Client: The target is intraflagellar transport protein 122 homolog: MRAVKLWVDNVRDKDQNPQCIYDLAFHPEGKLLIVTAGSRVLVYDSSDGRVQQTLKGHRDLVYCLSYTRDGSRFASGGADKTVIIWDAESGEGVLKYTHNDSIQCLAYSPVSQLLLSCTSSDIG

The starting minibinder is: MKFHIIDPNGNSLEFDVDDSEEEFSEELKEEMYREIMRRMPGFSPRAAGDAFQLILDAMEAARRRRQ

Predicted structure:
């Protein structure tokens, strides 16, 4: 099987400078791609690369993303010490958690709706 | 290392785990499992086991990054 280029998007901040991407995740059925973009989360249509939504709720860089196994929700977390749980269909934030340090990892369970987050600053 | 387990209703539990050890003894694993069961009184044993496995996997990943 060969890789075929489907689409490209250049992620820019509000000043049109290149934006670092720290994480991405596909919806379990492959319909959507979520991508970190500064304090935003971009929701792409996987088939054509169109941005369907720009999710705003974080006050600083977003580092990590995770989808539930059924694709009904996903979580984002980062430097503002918050985890936001989003409804994947509507794009609305349904829950928000504040911890005592930056969110370094997120992982949804492969078998349930439990979410793990960690706040250790071990990237160095 | 601090881990949080968050359920779909917004309840969360924090675990502060010493990640300086090279391996987990079976006694330490059993104690973590019992603590999860104690703190999540509405959870099934399956959900508690799931939370435990999430923590173990995260600690293994963190240990690999330090090497």
């Amino acid at each position: 099987m060969r890789a075929v280029k489907l689409w490209v998007d250049n992620v820019r901040d509000k000043d049109q400078n290149p934006q670092c991407i720290y994480d991405l995740a596909f919806h379990p059925e492959g319909k959507l791609l979520i991508v970190t973009a500064g304090s935003r989360v971009l929701v792409y249509d996987s088939s054509d690369g169109r941005v369907q939504q720009t999710l705003k709720g974080h006050r600083d860089l977003v580092y990590c993303l995770s989808y539930t196994r059924d694709g009904s929700r996903f979580a984002s977390g980062g430097a503002d010490k918050t985890v936001i749980i989003w409804d994947a269909e509507s794009g609305e934030g349904v829950l928000k958690y504040t911890h005592n340090d930056s969110i370094q990892c997120l992982a949804y369970s492969p078998v349930s709706q439990l979410l793990l987050s960690c706040t250790s600053s071990d990237i160095g | 290392m601090k881990f949080h387990i968050i359920d779909p209703n917004g309840n969360s539990l924090e675990f502060d785990v010493d990640d300086s050890e090279e391996e987990f003894s079976e006694e330490l694993k059993e104690e973590m499992y019992r603590e999860i069961m104690r703190r999540m009184p509405g959870f099934s044993p399956r959900a508690a086991g799931d939370a435990f496995q999430l923590i173990l996997d995260a600690m293994e990943a963190a240990r690999r990054r330090r090497q």

Consultant: None of these binders has been made or tested, so every structure and outcome is a prediction.

Client: What happens with glutamine in place of the binder's Ile6 and proline in place of Ser44?

Consultant: Predicted binding is improved, and this becomes the parent sequence. In the binder's first strand, Gln6 keeps the backbone hydrogen bond to target Leu115 and still lies against Tyr97, but no longer packs against Leu115. Loop position 44 makes no lasting contact either way. These contacts don't explain the gain.

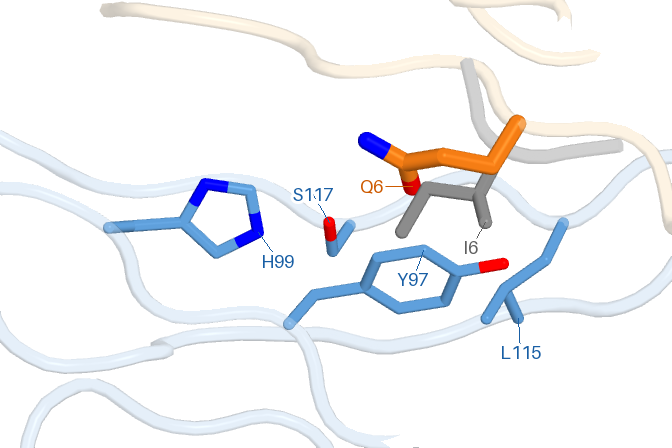
Glutamine in place of Ile6 near target Tyr97 and Leu115, with the old side chain gray, the new one orange and target residues blue. Throughout, dashed lines are the polar contacts of just the one model drawn; the text goes by what most predictions agree on, which may be fewer bonds.

Client: And glutamine in place of Met1, with serine in place of Pro8?

Consultant: The predicted effect is negative, with no reliable bound structure. Met1 only grazes target Thr119, while Pro8 rests against target Gln113. Losing proline may loosen that loop, though either mutation could be responsible.

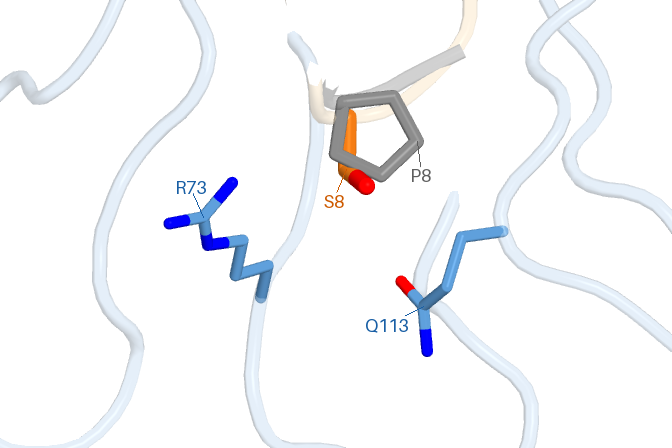
Serine in place of Pro8, with target Arg73 and Gln113.

Client: What about glycine in place of Ile5 and methionine in place of Ala51?

Consultant: The modelled interaction gets much weaker, and the binder's position becomes uncertain. Ile5 covers target Leu114 and Leu116; glycine removes that cover and favors strands poorly. Methionine might also crowd the spot where Ala51, in the second helix, brushes Leu114.

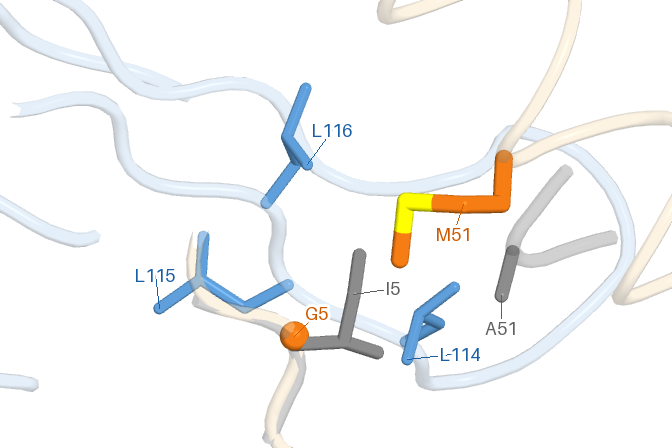
Glycine in place of Ile5 and methionine in place of Ala51, with target Leu114 and Leu116.

Client: Suppose we put tyrosine in place of Phe3, alanine in place of Asp7 and serine in place of Ala51?

Consultant: Predicted binding is essentially unchanged, so the parent sequence stays. Tyr3 sits against target Leu116 and Cys118 as phenylalanine does, suggesting room for the hydroxyl. Positions 7 and 51 make only glancing contacts before and after.

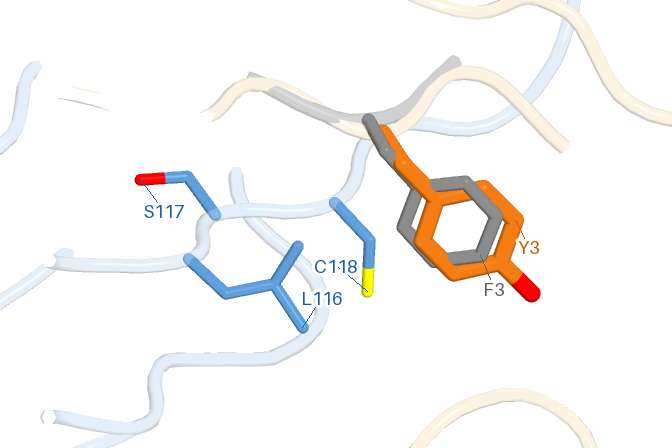
Tyrosine in place of Phe3, with target Leu116 and Cys118.

Client: How about threonine in place of Lys2, glutamine in place of His4 and tryptophan in place of Leu54?

Consultant: Together they are predicted to impair binding, leaving no dependable placement. Lys2 bonds to target Thr119 through its backbone, which threonine could also do. Likelier causes are losing His4, which hydrogen-bonds to target His99 and Thr119, or forcing a large ring where helical Leu54 meets target Ser109 and Leu116.

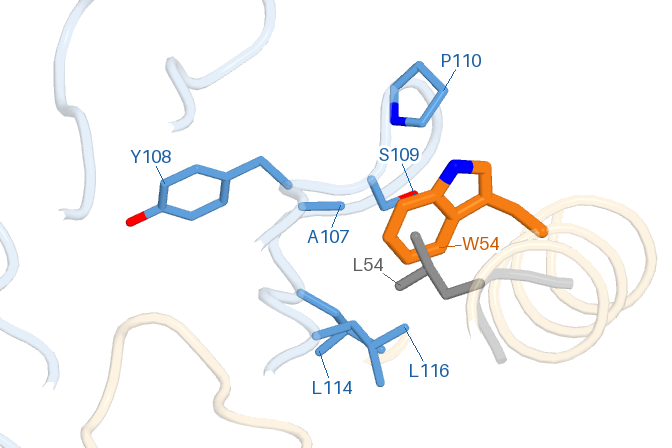
Tryptophan in place of Leu54, with target Ser109 and Leu116.

Client: What do methionine in place of Lys2, tryptophan in place of Phe43 and isoleucine in place of Leu54 do?

Consultant: The modelled interface deteriorates sharply, and no convincing complex emerges. The binder's loop residue Phe43 leans on target Leu114, where tryptophan may be too large. Isoleucine branches nearer the backbone than leucine and suits helices less well. The causes can't be separated.

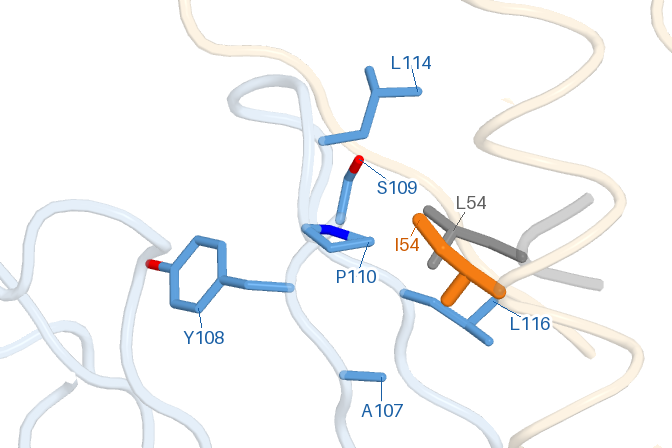
Isoleucine in place of Leu54, with target Ser109 and Leu116.

Client: And just valine in place of Ile5?

Consultant: Predicted binding is about the same, and the parent sequence stands. Val5 keeps target Leu114, although both it and binder Ile55 lose their packing against Leu116. A shorter branched hydrophobic side chain apparently suffices.

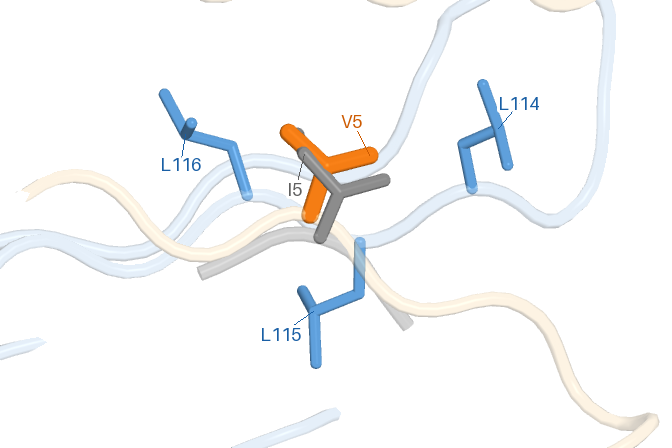
Valine in place of Ile5, with target Leu114 and Leu116.

Client: What about threonine in place of Leu54 alone?

Consultant: The predicted effect is strongly negative, with no trustworthy binding geometry. This step isolates position 54. Threonine is shorter, more polar and less suited to a helix, so it probably cannot replace leucine against target Ser109 and Leu116.

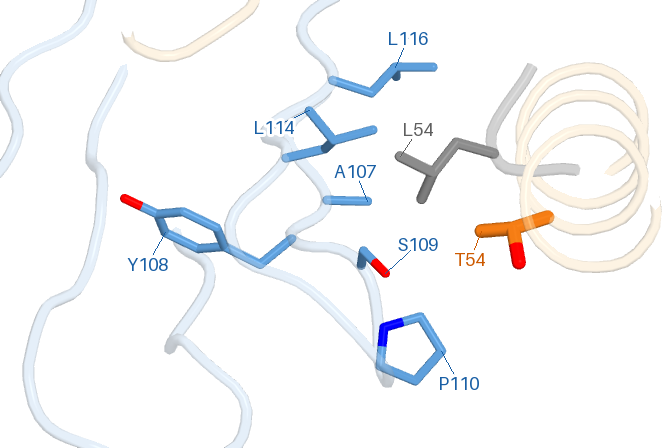
Threonine in place of Leu54, laid onto the parent sequence's pose, with target Ser109 and Leu116.

Client: How do histidine in place of Lys2 and alanine in place of Ile5 fare?

Consultant: Predicted binding is reduced, and the bound arrangement is unclear. Histidine could still offer its backbone to target Thr119. Alanine may be too small to cover target Leu114 as isoleucine and valine do, but it isn't tried alone.

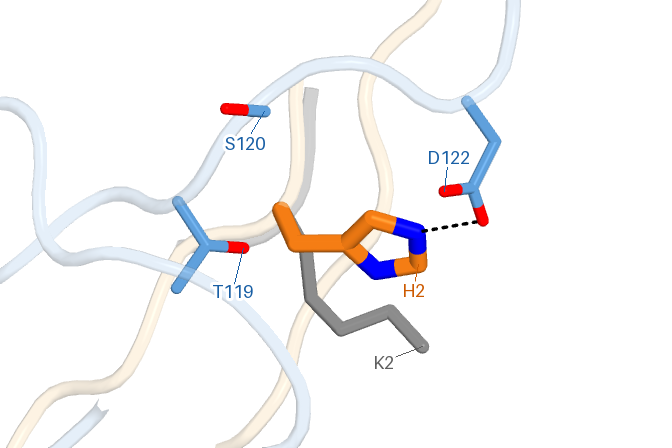
Histidine in place of Lys2, with target Thr119 and Ser120.

Client: What if we have tyrosine in place of His4 and tyrosine in place of Leu54?

Consultant: The modelled interaction gets far weaker, with no credible placement. His4 pairs its backbone with target Ser117 and packs against His99 while hydrogen-bonding to it. Tyrosine may not reproduce that geometry, and the second ring may fit poorly beside target Leu116.

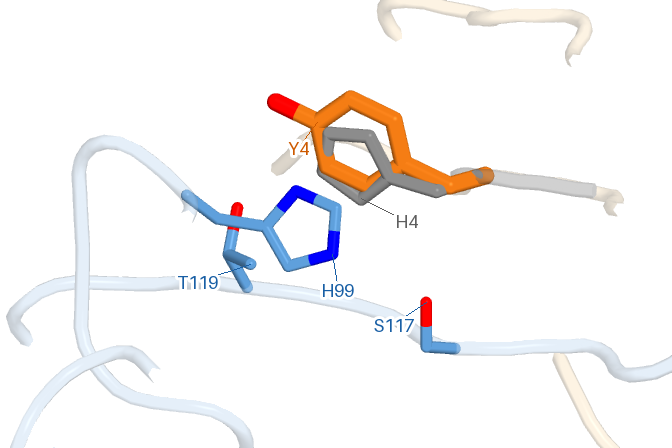
Tyrosine in place of His4, with target His99, Ser117 and Thr119.

Client: And arginine in place of His4, with alanine in place of Gln6?

Consultant: That pair is predicted to impair binding severely, and the complex is poorly defined. Long, charged arginine is unlikely to mimic histidine's compact ring at target His99, while alanine has little to lay against target Tyr97.

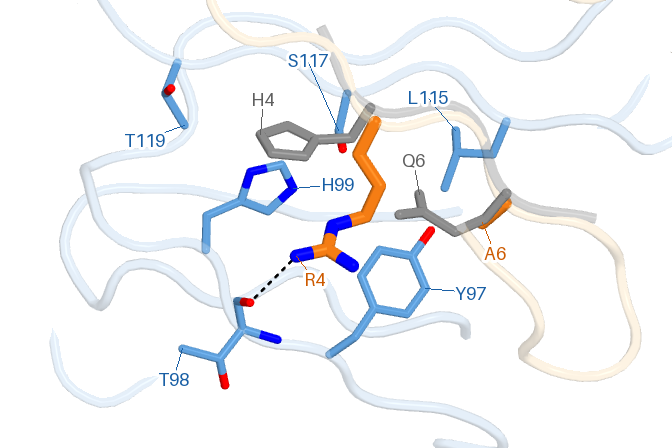
Arginine in place of His4 and alanine in place of Gln6, with target Tyr97 and His99.

Client: What follows from valine in place of Ala47 and tyrosine in place of Leu54?

Consultant: The modelled interface deteriorates. Tyr54 lies against target Pro110 instead of Ser109 and Leu116, and helix position 47 shifts from grazing target Leu114 to grazing Val111 and Ser112. Binder Asp50 loses its hydrogen bond to target Ser112, and Ile5 leaves Leu116. The larger side chains seem to displace the helix.

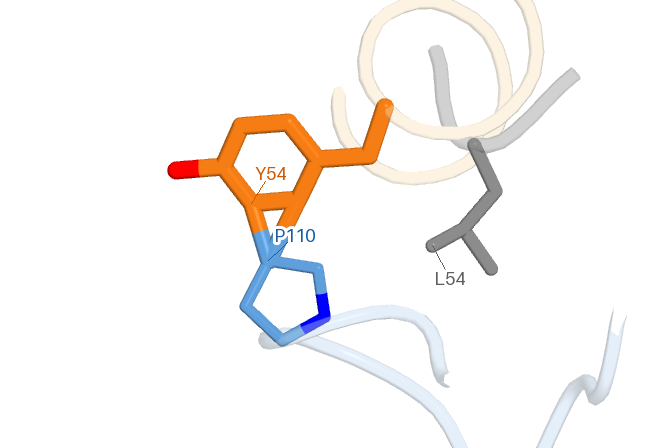
Tyrosine in place of Leu54 near target Pro110, with the old binder laid onto the new pose.

Client: How about leucine in place of His4 and histidine in place of Leu54?

Consultant: Predicted binding is greatly reduced, and the binder finds no clear position. Leucine's side chain cannot hydrogen-bond to target His99 or Thr119, and histidine brings polarity to hydrophobic target Leu116. Both may contribute.

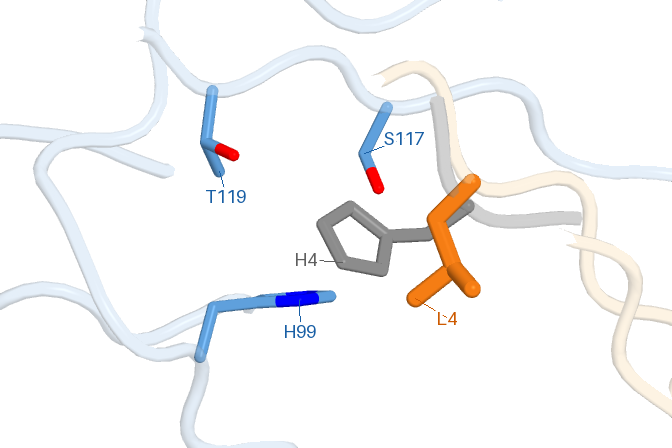
Leucine in place of His4, with target His99 and Thr119.

Client: What about arginine in place of Lys2, valine in place of Ile5 and leucine in place of Ile36?

Consultant: The modelled interaction gets stronger, and all three enter the parent sequence. Arg2 keeps the backbone bond to target Thr119, Val5 holds Leu114 but not Leu116, and position 36, in the first helix, still has no stable target contact. Binder Ala47 now packs against Leu114, while Asp50 loses that contact and its bond to target Ser109. Valine alone makes little difference, hinting at the other mutations or the combination.

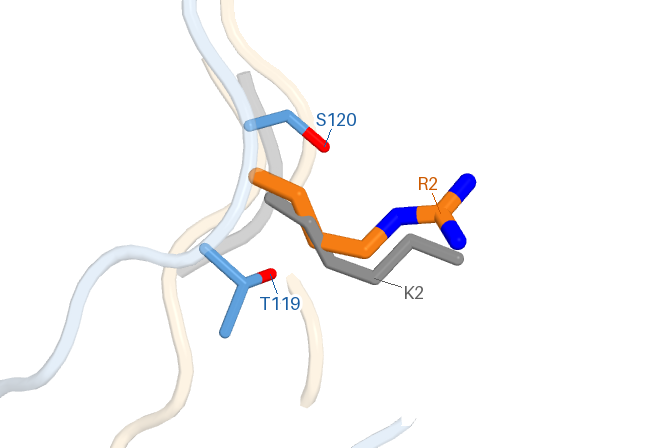
Arginine in place of Lys2, with target Thr119 and Ser120.

Client: And asparagine in place of Gly42?

Consultant: This mutation is predicted to improve binding and joins the parent sequence. Neither residue contacts the target consistently, so any benefit is probably indirect. Asparagine tolerates glycine-like turns with less flexibility, which might steady the loop carrying binder Phe43.

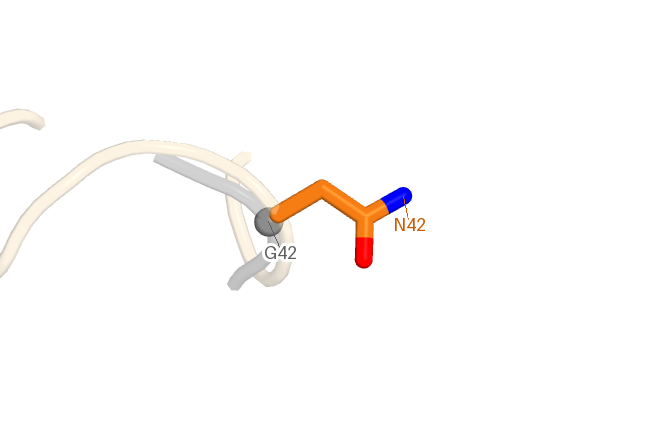
Asparagine in place of Gly42, with no target residue near enough to draw.

Client: What happens with phenylalanine in place of Met1, leucine in place of Gln6 and tryptophan in place of Phe43?

Consultant: The predicted effect is heavily negative, with no reliable complex. Met1 by now rests against target Cys118 and Ser120, where a rigid ring might not fit. Leu6 changes the partner of target Tyr97, and Trp43 may crowd target Leu114. None can be singled out.

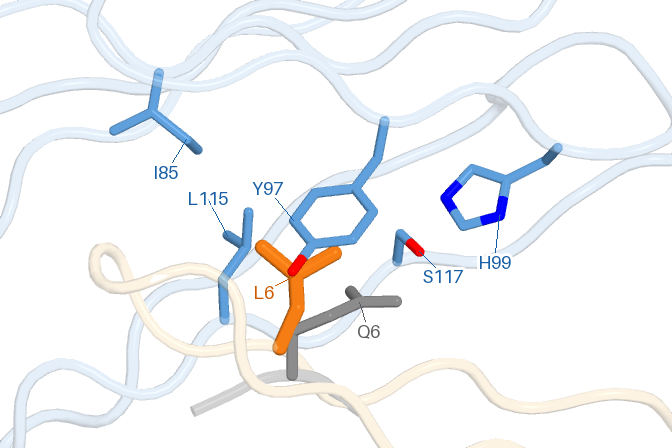
Leucine in place of Gln6, with target Tyr97 and Leu115.

Client: And arginine in place of Met1, with leucine in place of Phe3?

Consultant: The modelled interface deteriorates markedly. Arg1 merely skims target Cys105, Cys118 and Thr119, giving up methionine's packing. Leu3 still meets target Leu116 and Cys118, but perhaps fills the space less well than a ring. Binder His4 also stops packing against Thr119.

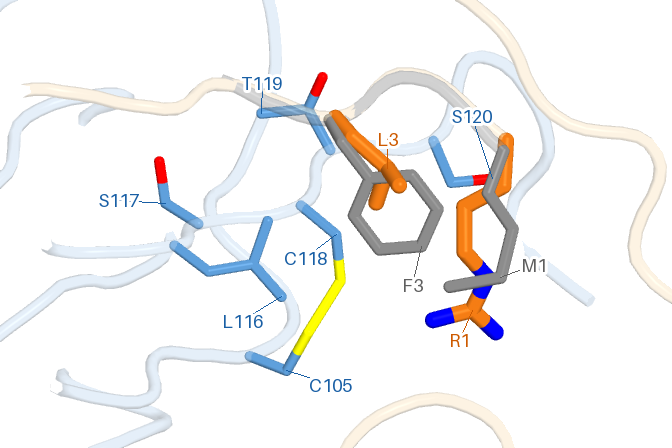
Leucine in place of Phe3 and arginine in place of Met1, with target Leu116 and Cys118.

Client: Which design comes out best?

Consultant: The one carrying Arg2, Val5, Gln6, Leu36, Asn42 and Pro44, whose predicted binding is far better than at the start: MRFHVQDPNGNSLEFDVDDSEEEFSEELKEEMYRELMRRMPNFPPRAAGDAFQLILDAMEAARRRRQ

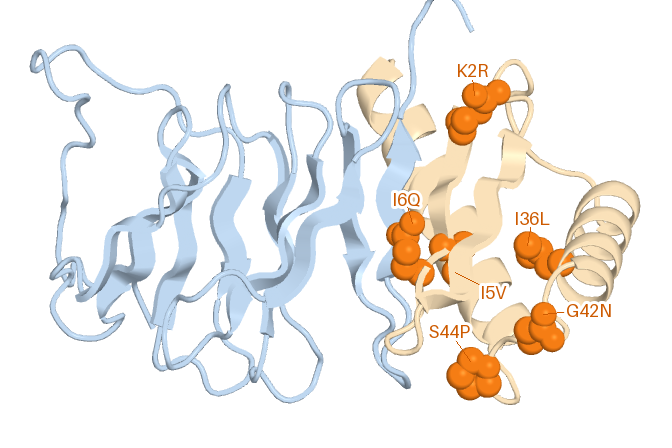
The final complex, with the target pale blue, the binder pale orange and side chains that differ from the start as orange spheres.

Client: What does this target want from a binder?

Consultant: The predictions favor a strand whose positions 2, 4 and 6 pair through the backbone with target Thr119, Ser117 and Leu115. Along it, they favor methionine at 1, an aromatic ring at 3, histidine at 4 for target His99 and Thr119, valine or isoleucine at 5, and glutamine at 6 against target Tyr97.

Binder Phe43, Ala47, Leu54 and Ile55 cover the target's hydrophobic Leu114 and Leu116, while Asp50 bonds to target Ser112. The clearest single-mutation evidence supports leucine at 54 and asparagine at 42. The predictions disfavor threonine at 54 and, from combined mutations only, rings at 54, tiny residues at 5, tryptophan at 43 and replacing His4.